The site in this design run posed a problem of mixed chemistry. On the target, a rhodanese domain-containing protein from Saccharomycetales yeasts, valines and leucines from a helix and neighboring strands lay among asparagines, glutamines and a few charged groups. A nanobody binding there had to cover greasy surface while leaving the polar atoms with partners, whether its own groups or water. All structures and binding outcomes described here were computed, and none was measured in an experiment.

Target sequence: MSKPTVISPAILKSWLDSPSATLKVVVIDVRDEDRYGGHIRNSVNVPSSTFISAIPNLADQLQQTQARRIVFHCQLSQVRGPSCAGAYFRHIYGTPLQQEQEIYILQGGFSEWARQYGRENSVTENYKPQLYEQL

Starting nanobody: QVQLAETGGGLVQPGGARTLSCAASESIYSMLRLGWYRQAPGKPRELVAEIDLVDRTNYGDSLKGRFTISRDNAANTVNLQMNNLAPEDTALYYCNALAFGGPIQVDYWGQGTQVTVSS

In silico complex, binder last:
Amino acid sequence: MSKPTVISPAILKSWLDSPSATLKVVVIDVRDEDRYGGHIRNSVNVPSSTFISAIPNLADQLQQTQARRIVFHCQLSQVRGPSCAGAYFRHIYGTPLQQEQEIYILQGGFSEWARQYGRENSVTENYKPQLYEQL
Amino acid sequence: QVQLAETGGGLVQPGGARTLSCAASESIYSMLRLGWYRQAPGKPRELVAEIDLVDRTNYGDSLKGRFTISRDNAANTVNLQMNNLAPEDTALYYCNALAFGGPIQVDYWGQGTQVTVSS
Repeated sequence: MSKPTVISPAILKSWLDSPSATLKVVVIDVRDEDRYGGHIRNSVNVPSSTFISAIPNLADQLQQTQARRIVFHCQLSQVRGPSCAGAYFRHIYGTPLQQEQEIYILQGGFSEWARQYGRENSVTENYKPQLYEQL
Repeated sequence: QVQLAETGGGLVQPGGARTLSCAASESIYSMLRLGWYRQAPGKPRELVAEIDLVDRTNYGDSLKGRFTISRDNAANTVNLQMNNLAPEDTALYYCNALAFGGPIQVDYWGQGTQVTVSS
């Protein structure tokens, strides 16, 4: 498994629209107190402020779910998302999970996701347009 | 694919306590989220409590901190401790799990257990 890979919202959307039993997707939202105005449907929130201490438990439980594609994001995916994805990758490096899991970063974070898919209830929950569609 | 079975319901006096238990047909560690919901007659189903992959808990606002969700690893159950019960807590209580049902993530539900707080 190579280093974490950046993917577009459209790619993640296509995975969520056409699920695969062998390429199960779990989205990890590492936003902290700024996690408001919606989230990607069924995503798991593991705040960046406590992410490092959560990694061992998260990795064990993701293994139990047989998740294959682990997609990390924050609000913009410029700092927290990539940092958490990197820390997670380092945890699984040299273990069996490295060969079982693919680590991704969602380009543009929730902000870009909301711009494209915020109003689509099939992939976005609890969306509040006033928080993402105002100046 | 995932089967959930609630136990522990019944009639309880005001001010009383009760523990609900939800047994799962698969390991609770393979589940993305576990929770309890309730529905009183003529009302929408509402969140009571949930617990996620990293054991973070969330509770419905109407519960005022009286309820506690927990996992029991040995029994493979998710439990709801309810304290200081009042007539407004009367409802059908449902166990919920979010898990993979083949390729997709699916919410699985139990059949529910009735809790009735006498007036």

Residues are numbered sequentially along each chain, with no antibody numbering scheme. In the starting model, the nanobody's CDR1 lay against the target's Val26, Gln61, Gln64 and Thr65. CDR2 covered the stretch from Val44 to Pro47 along with Leu58 and Gln61, while CDR3 reached Pro19 to Ala21, Lys24 to Val26, Asn42 and Thr65. Each mutant was built on the best design so far, called the parent, and compared with it.

## L53W

For L53W, the model expected binding to fall sharply. In the parent, Leu53 of CDR2 rested against the target's Val44 and Gln61, and its backbone made a hydrogen bond to Gln61. With tryptophan there, the model could not place the nanobody with confidence. Both residues are hydrophobic, so the likely trouble was shape: a broad, rigid indole may not fit where a leucine does.

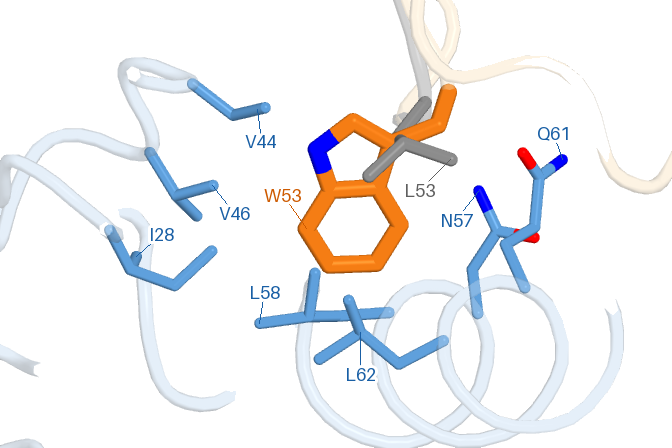
L53W overlaid on the parent's pose, with the old side chain in gray, the new one in orange and target residues, including Val44, Leu58 and Gln61, in blue. Here and below, any dashes link polar atoms that lie close in one sampled model; a bond that most other predictions lack is treated as absent in the text.

## R56Y

Our model estimated that R56Y boosted binding. Arg56 in CDR2 had hydrogen-bonded to the target's Asn45 and leaned on Pro47. Tyrosine gave up that bond and lay against both residues, plausibly because an aromatic face suits a proline ring and a flat amide.

Elsewhere, the nanobody's Tyr29 gained packing and a hydrogen bond with the target's Asp60, and its Arg33 bonded to the backbone of the target's Ser43, so some of the benefit may have been indirect. This mutant became the parent.

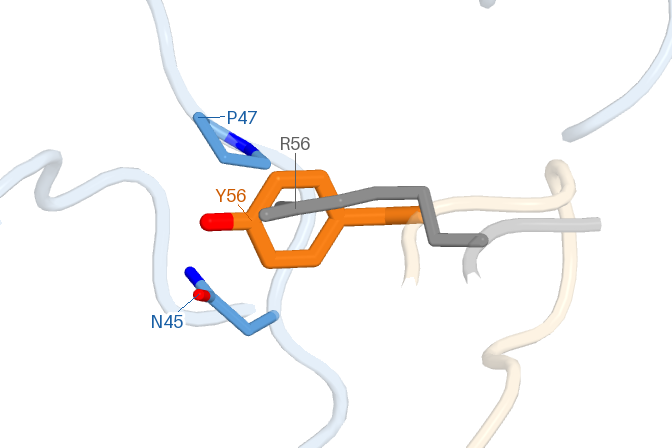
R56Y beside the target's Asn45 and Pro47.

## L53T

The prediction for L53T was that binding was down, and by a lot. In the new parent, Leu53 nestled among the target's Val44, Leu58, Gln61 and Leu62, whereas the threonine mutant had no reliable docked structure. Threonine is shorter and carries a hydroxyl, so it probably left this largely greasy pocket underfilled and put a polar group at its entrance.

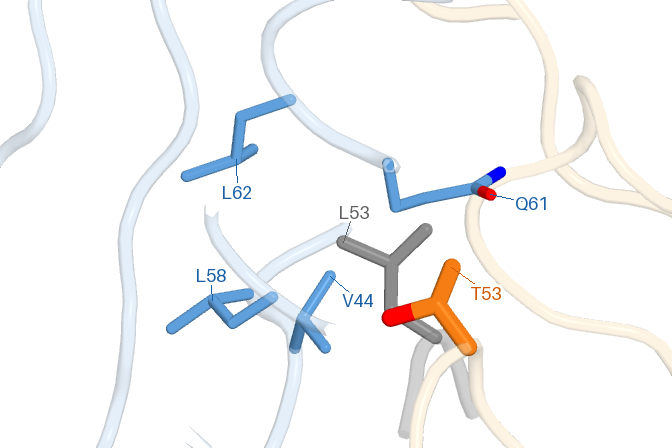
L53T with the target's Val44, Leu58, Gln61 and Leu62.

## F100D

F100D greatly weakened predicted binding to the target. Phe100 in CDR3 had lain across the target's Lys24, Val26 and Thr65, and with aspartate the model found no convincing arrangement. A nearby lysine might seem to invite an acid, but much of a lysine side chain is hydrocarbon. Together with the valine and the threonine methyl, it probably formed a surface better suited to a ring than to a small, strongly hydrated charge.

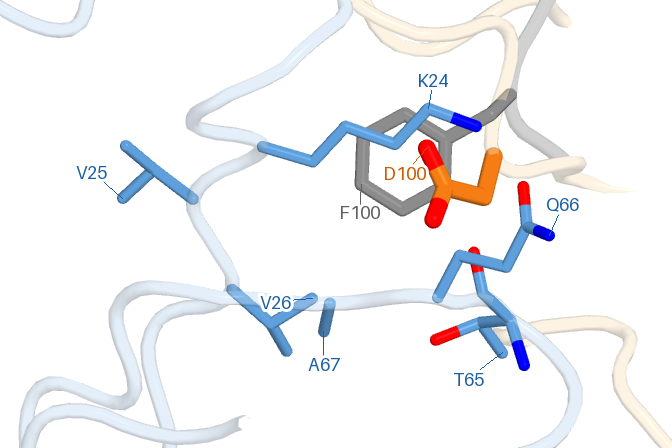
F100D overlaid on the parent's pose, near the target's Lys24, Val26 and Thr65.

## R33Y

With R33Y, the model expected a steep drop in binding. Arg33 in CDR1 had donated a hydrogen bond to the backbone of the target's Ser43, while sitting close to the like charge of the target's Arg35. Tyrosine would remove that repulsion, yet the mutant could not be docked with any certainty. A stiff ring may have fitted poorly in place of a flexible chain, though the contacts did not settle the cause.

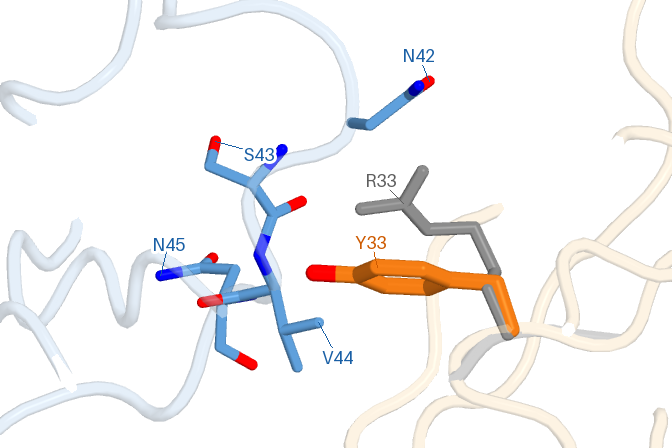
R33Y overlaid on the parent's pose, alongside target residues Asn42 to Asn45.

## Q105N

Our model estimated that Q105N severely diminished binding. Gln105 in CDR3 had reached the backbone of the target's Val25 with a hydrogen bond, and the asparagine version yielded no trustworthy complex. Asparagine offers the same amide on a chain one carbon shorter. A backbone partner has little freedom to move closer, so the amide may simply have fallen short.

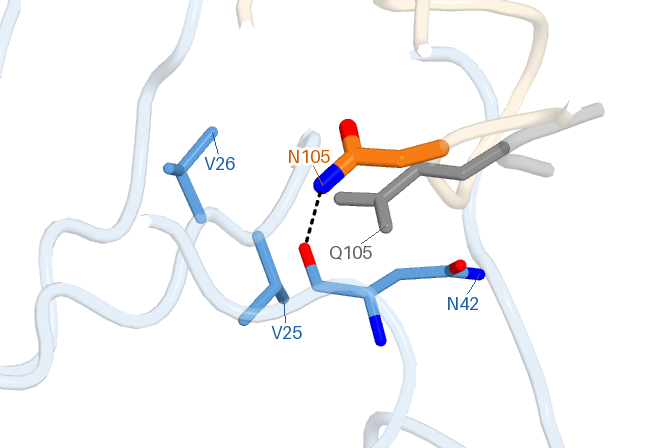
Q105N with the target's Val25, Val26 and Asn42.

## F100H

The call on F100H was a large loss of predicted binding. Histidine kept a flat ring where Phe100 had covered the target's Lys24, Val26 and Thr65, but the model again failed to settle on a binding mode. Imidazole is smaller and much more polar than a phenyl ring. Taken with the aspartate result, this suggested that the patch needed hydrophobic coverage, which aromaticity alone did not supply.

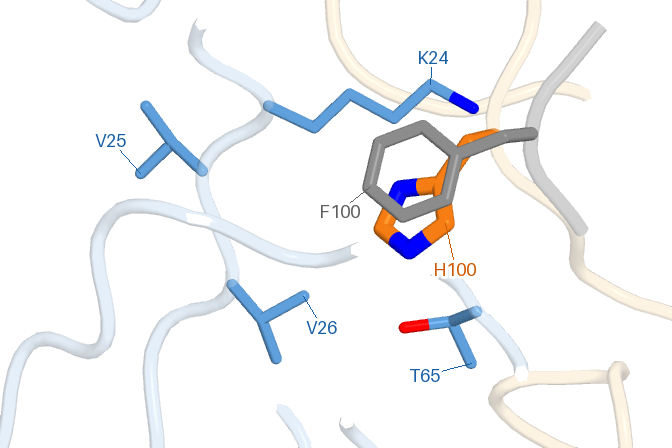
F100H overlaid on the parent's pose, facing the target's Lys24, Val25, Val26 and Thr65.

## L53H

L53H left the nanobody far weaker in modelled binding. Leucine's fit among the target's Val44, Leu58, Gln61 and Leu62 gave way to an uncertain placement of the whole binder. Histidine is nearer to leucine in size than tryptophan is, but its ring nitrogens need partners that a greasy pocket hardly provides. With larger, smaller and more polar replacements all faring badly, the pocket appeared selective for both shape and hydrophobicity.

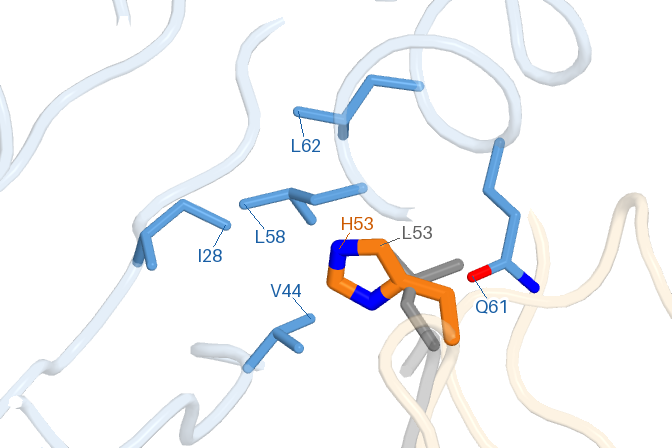
L53H overlaid on the parent's pose, among the target's Ile28, Val44, Leu58, Gln61 and Leu62.

## Y56Q

For Y56Q, the model expected binding to fall. Glutamine formed a hydrogen bond to the backbone of the target's Asn45 but lost tyrosine's packing against Asn45 and Pro47. The nanobody's Tyr29 also let go of the target's Asp60, and its Ser30 drew away from Gln64. The new bond apparently did not repay the lost surface contact, so Tyr56 stayed.

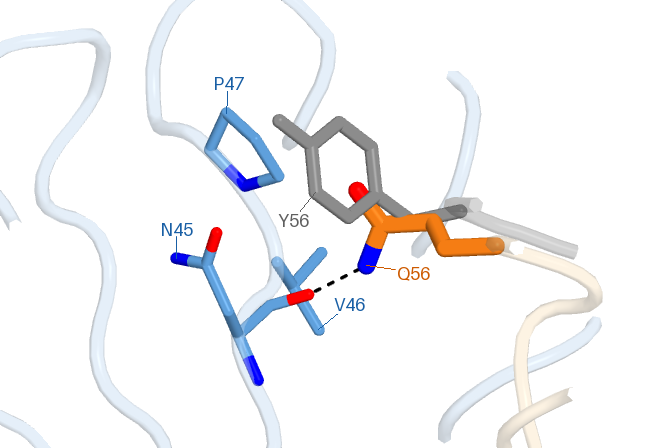
Y56Q next to the target's Asn45, Val46 and Pro47.

## D52H

Our model estimated that D52H boosted binding substantially. Asp52 in CDR2 had touched the target's Val44 and hydrogen-bonded to the backbone of Asn45. Histidine preserved both interactions and added packing against Asn45, while the nanobody's Leu32 came into contact with Val44. A mostly neutral ring probably cost less to bury beside a valine than a carboxylate did, and it could still bond to the strand.

The nanobody's Arg33 lost its bond to the target's Ser43, suggesting that this bond alone did not explain the earlier R33Y result. The new parent carried R56Y+D52H.

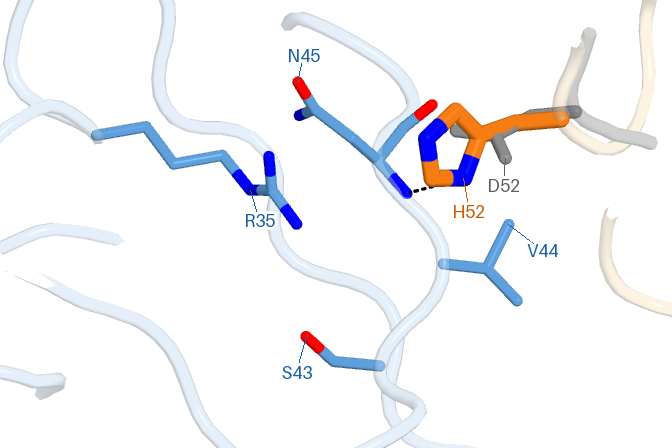
D52H with the target's Arg35, Ser43, Val44 and Asn45.

## P103D

For P103D, the computed verdict was that binding was far down. Pro103 in CDR3 had fitted against the target's loop at Pro19, Ser20 and Ala21, whereas aspartate only grazed Pro19, Ser20 and Lys24. Contacts shifted elsewhere too: the nanobody's Leu32 moved from the target's Val44 to Thr65, Phe100 picked up Ala67, Tyr29 lost its backbone bond to Gln61, and Ser30 lost touch with Thr65. Proline likely supplied both a compact nonpolar surface and a restraint on the shape of CDR3.

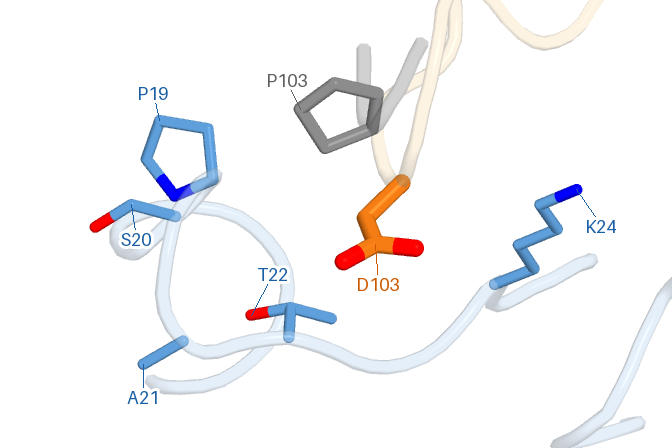
P103D near the target's Pro19, Ser20, Ala21 and Lys24.

## Q105R

Q105R weakened predicted binding to the target. In this parent, Gln105 hydrogen-bonded to the target's Val25 backbone and to Asn42. Arginine lay along Asn42 and bonded to its backbone but no longer engaged Val25, and the nanobody's Leu32 traded the target's Val44 for Thr65. Since the shorter asparagine had also done poorly, glutamine seemed to have the length needed to meet Val25.

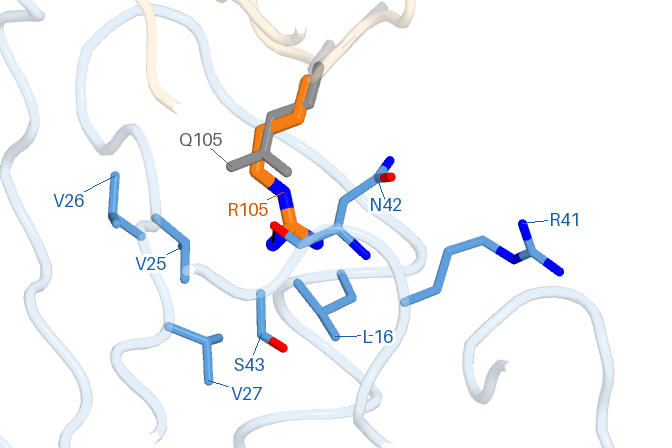
Q105R with the target's Val25, Arg41, Asn42 and Ser43.

## V54I

With V54I, the model expected binding to decline. The nanobody's Val54 had touched the target's Val46, Ala54, Asn57 and Leu58, with a backbone hydrogen bond to Gln61, and isoleucine kept all of these. Nearby, the target's Thr65 exchanged contact with the nanobody's Ser30 for Leu32. These changes did little to explain the loss, though the extra carbon may have crowded a space that was already full.

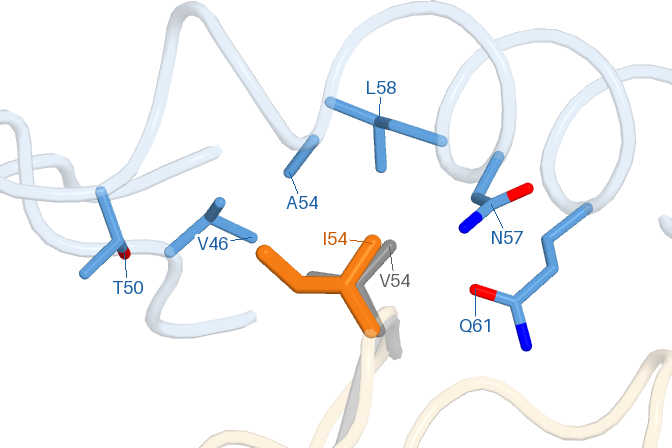
V54I against the target's Val46, Ala54, Asn57, Leu58 and Gln61.

## V54A

Our model estimated that V54A improved binding. The new alanine kept the backbone bond to the target's Gln61 and still touched the target's own Ala54, but gave up valine's contacts with Val46, Asn57 and Leu58. Less packing would not in itself explain a gain. However, the order of alanine over valine over isoleucine was consistent with a tight spot, where a small side chain let CDR2 sit more comfortably. V54A joined the parent.

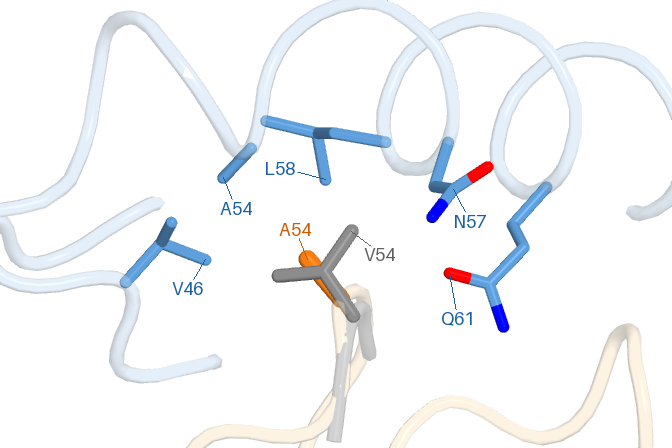
V54A with the target's Val46, Ala54, Asn57, Leu58 and Gln61.

## Y56N

The prediction for Y56N was that binding was about flat. Like tyrosine, asparagine packed against the target's Asn45 and Pro47, and it added hydrogen bonds to the side chain and backbone of Asn45. An aromatic ring was therefore not essential in this parent. Close contact with both target residues, which arginine and glutamine had lacked, may have mattered more, although those were assessed in earlier backgrounds. With no clear gain, Tyr56 was retained.

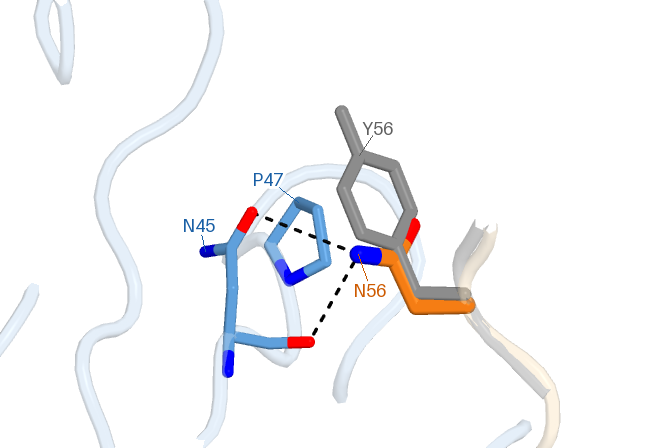
Y56N beside the target's Asn45 and Pro47.

## The resulting design

The best design carried D52H+V54A+R56Y, all in CDR2. It was predicted to bind far better than the starting nanobody, and its interface was modelled with confidence.

Final nanobody: QVQLAETGGGLVQPGGARTLSCAASESIYSMLRLGWYRQAPGKPRELVAEIHLADYTNYGDSLKGRFTISRDNAANTVNLQMNNLAPEDTALYYCNALAFGGPIQVDYWGQGTQVTVSS

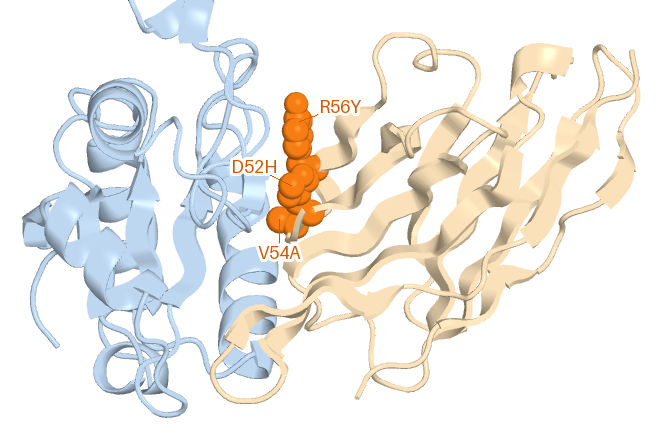
The whole final complex, with the target in pale blue, the nanobody in pale orange and the side chains that differ from the start as orange spheres.

## What this target wants

The predictions favored well-fitted nonpolar side chains on the greasy patches: leucine at binder position 53 among the target's Val44, Leu58 and Leu62, phenylalanine at 100 over Lys24, Val26 and Thr65, and proline at 103 against the Pro19 loop. Along the target's strand from Val44 toward Pro47, they favored histidine at binder position 52, which both packed and hydrogen-bonded, and tyrosine or asparagine at 56, lying against Asn45 and Pro47. Position 54 did best when small, glutamine at 105 reached the target's Val25 backbone, and arginine was preferred to tyrosine at 33.

The changes to avoid, by these predictions, were polar or charged groups on the nonpolar patches, extra bulk at binder positions 53 and 54, and a longer or shorter side chain at 105. A new hydrogen bond was no assurance of better predicted binding when it displaced good packing or an existing bond to the target's backbone.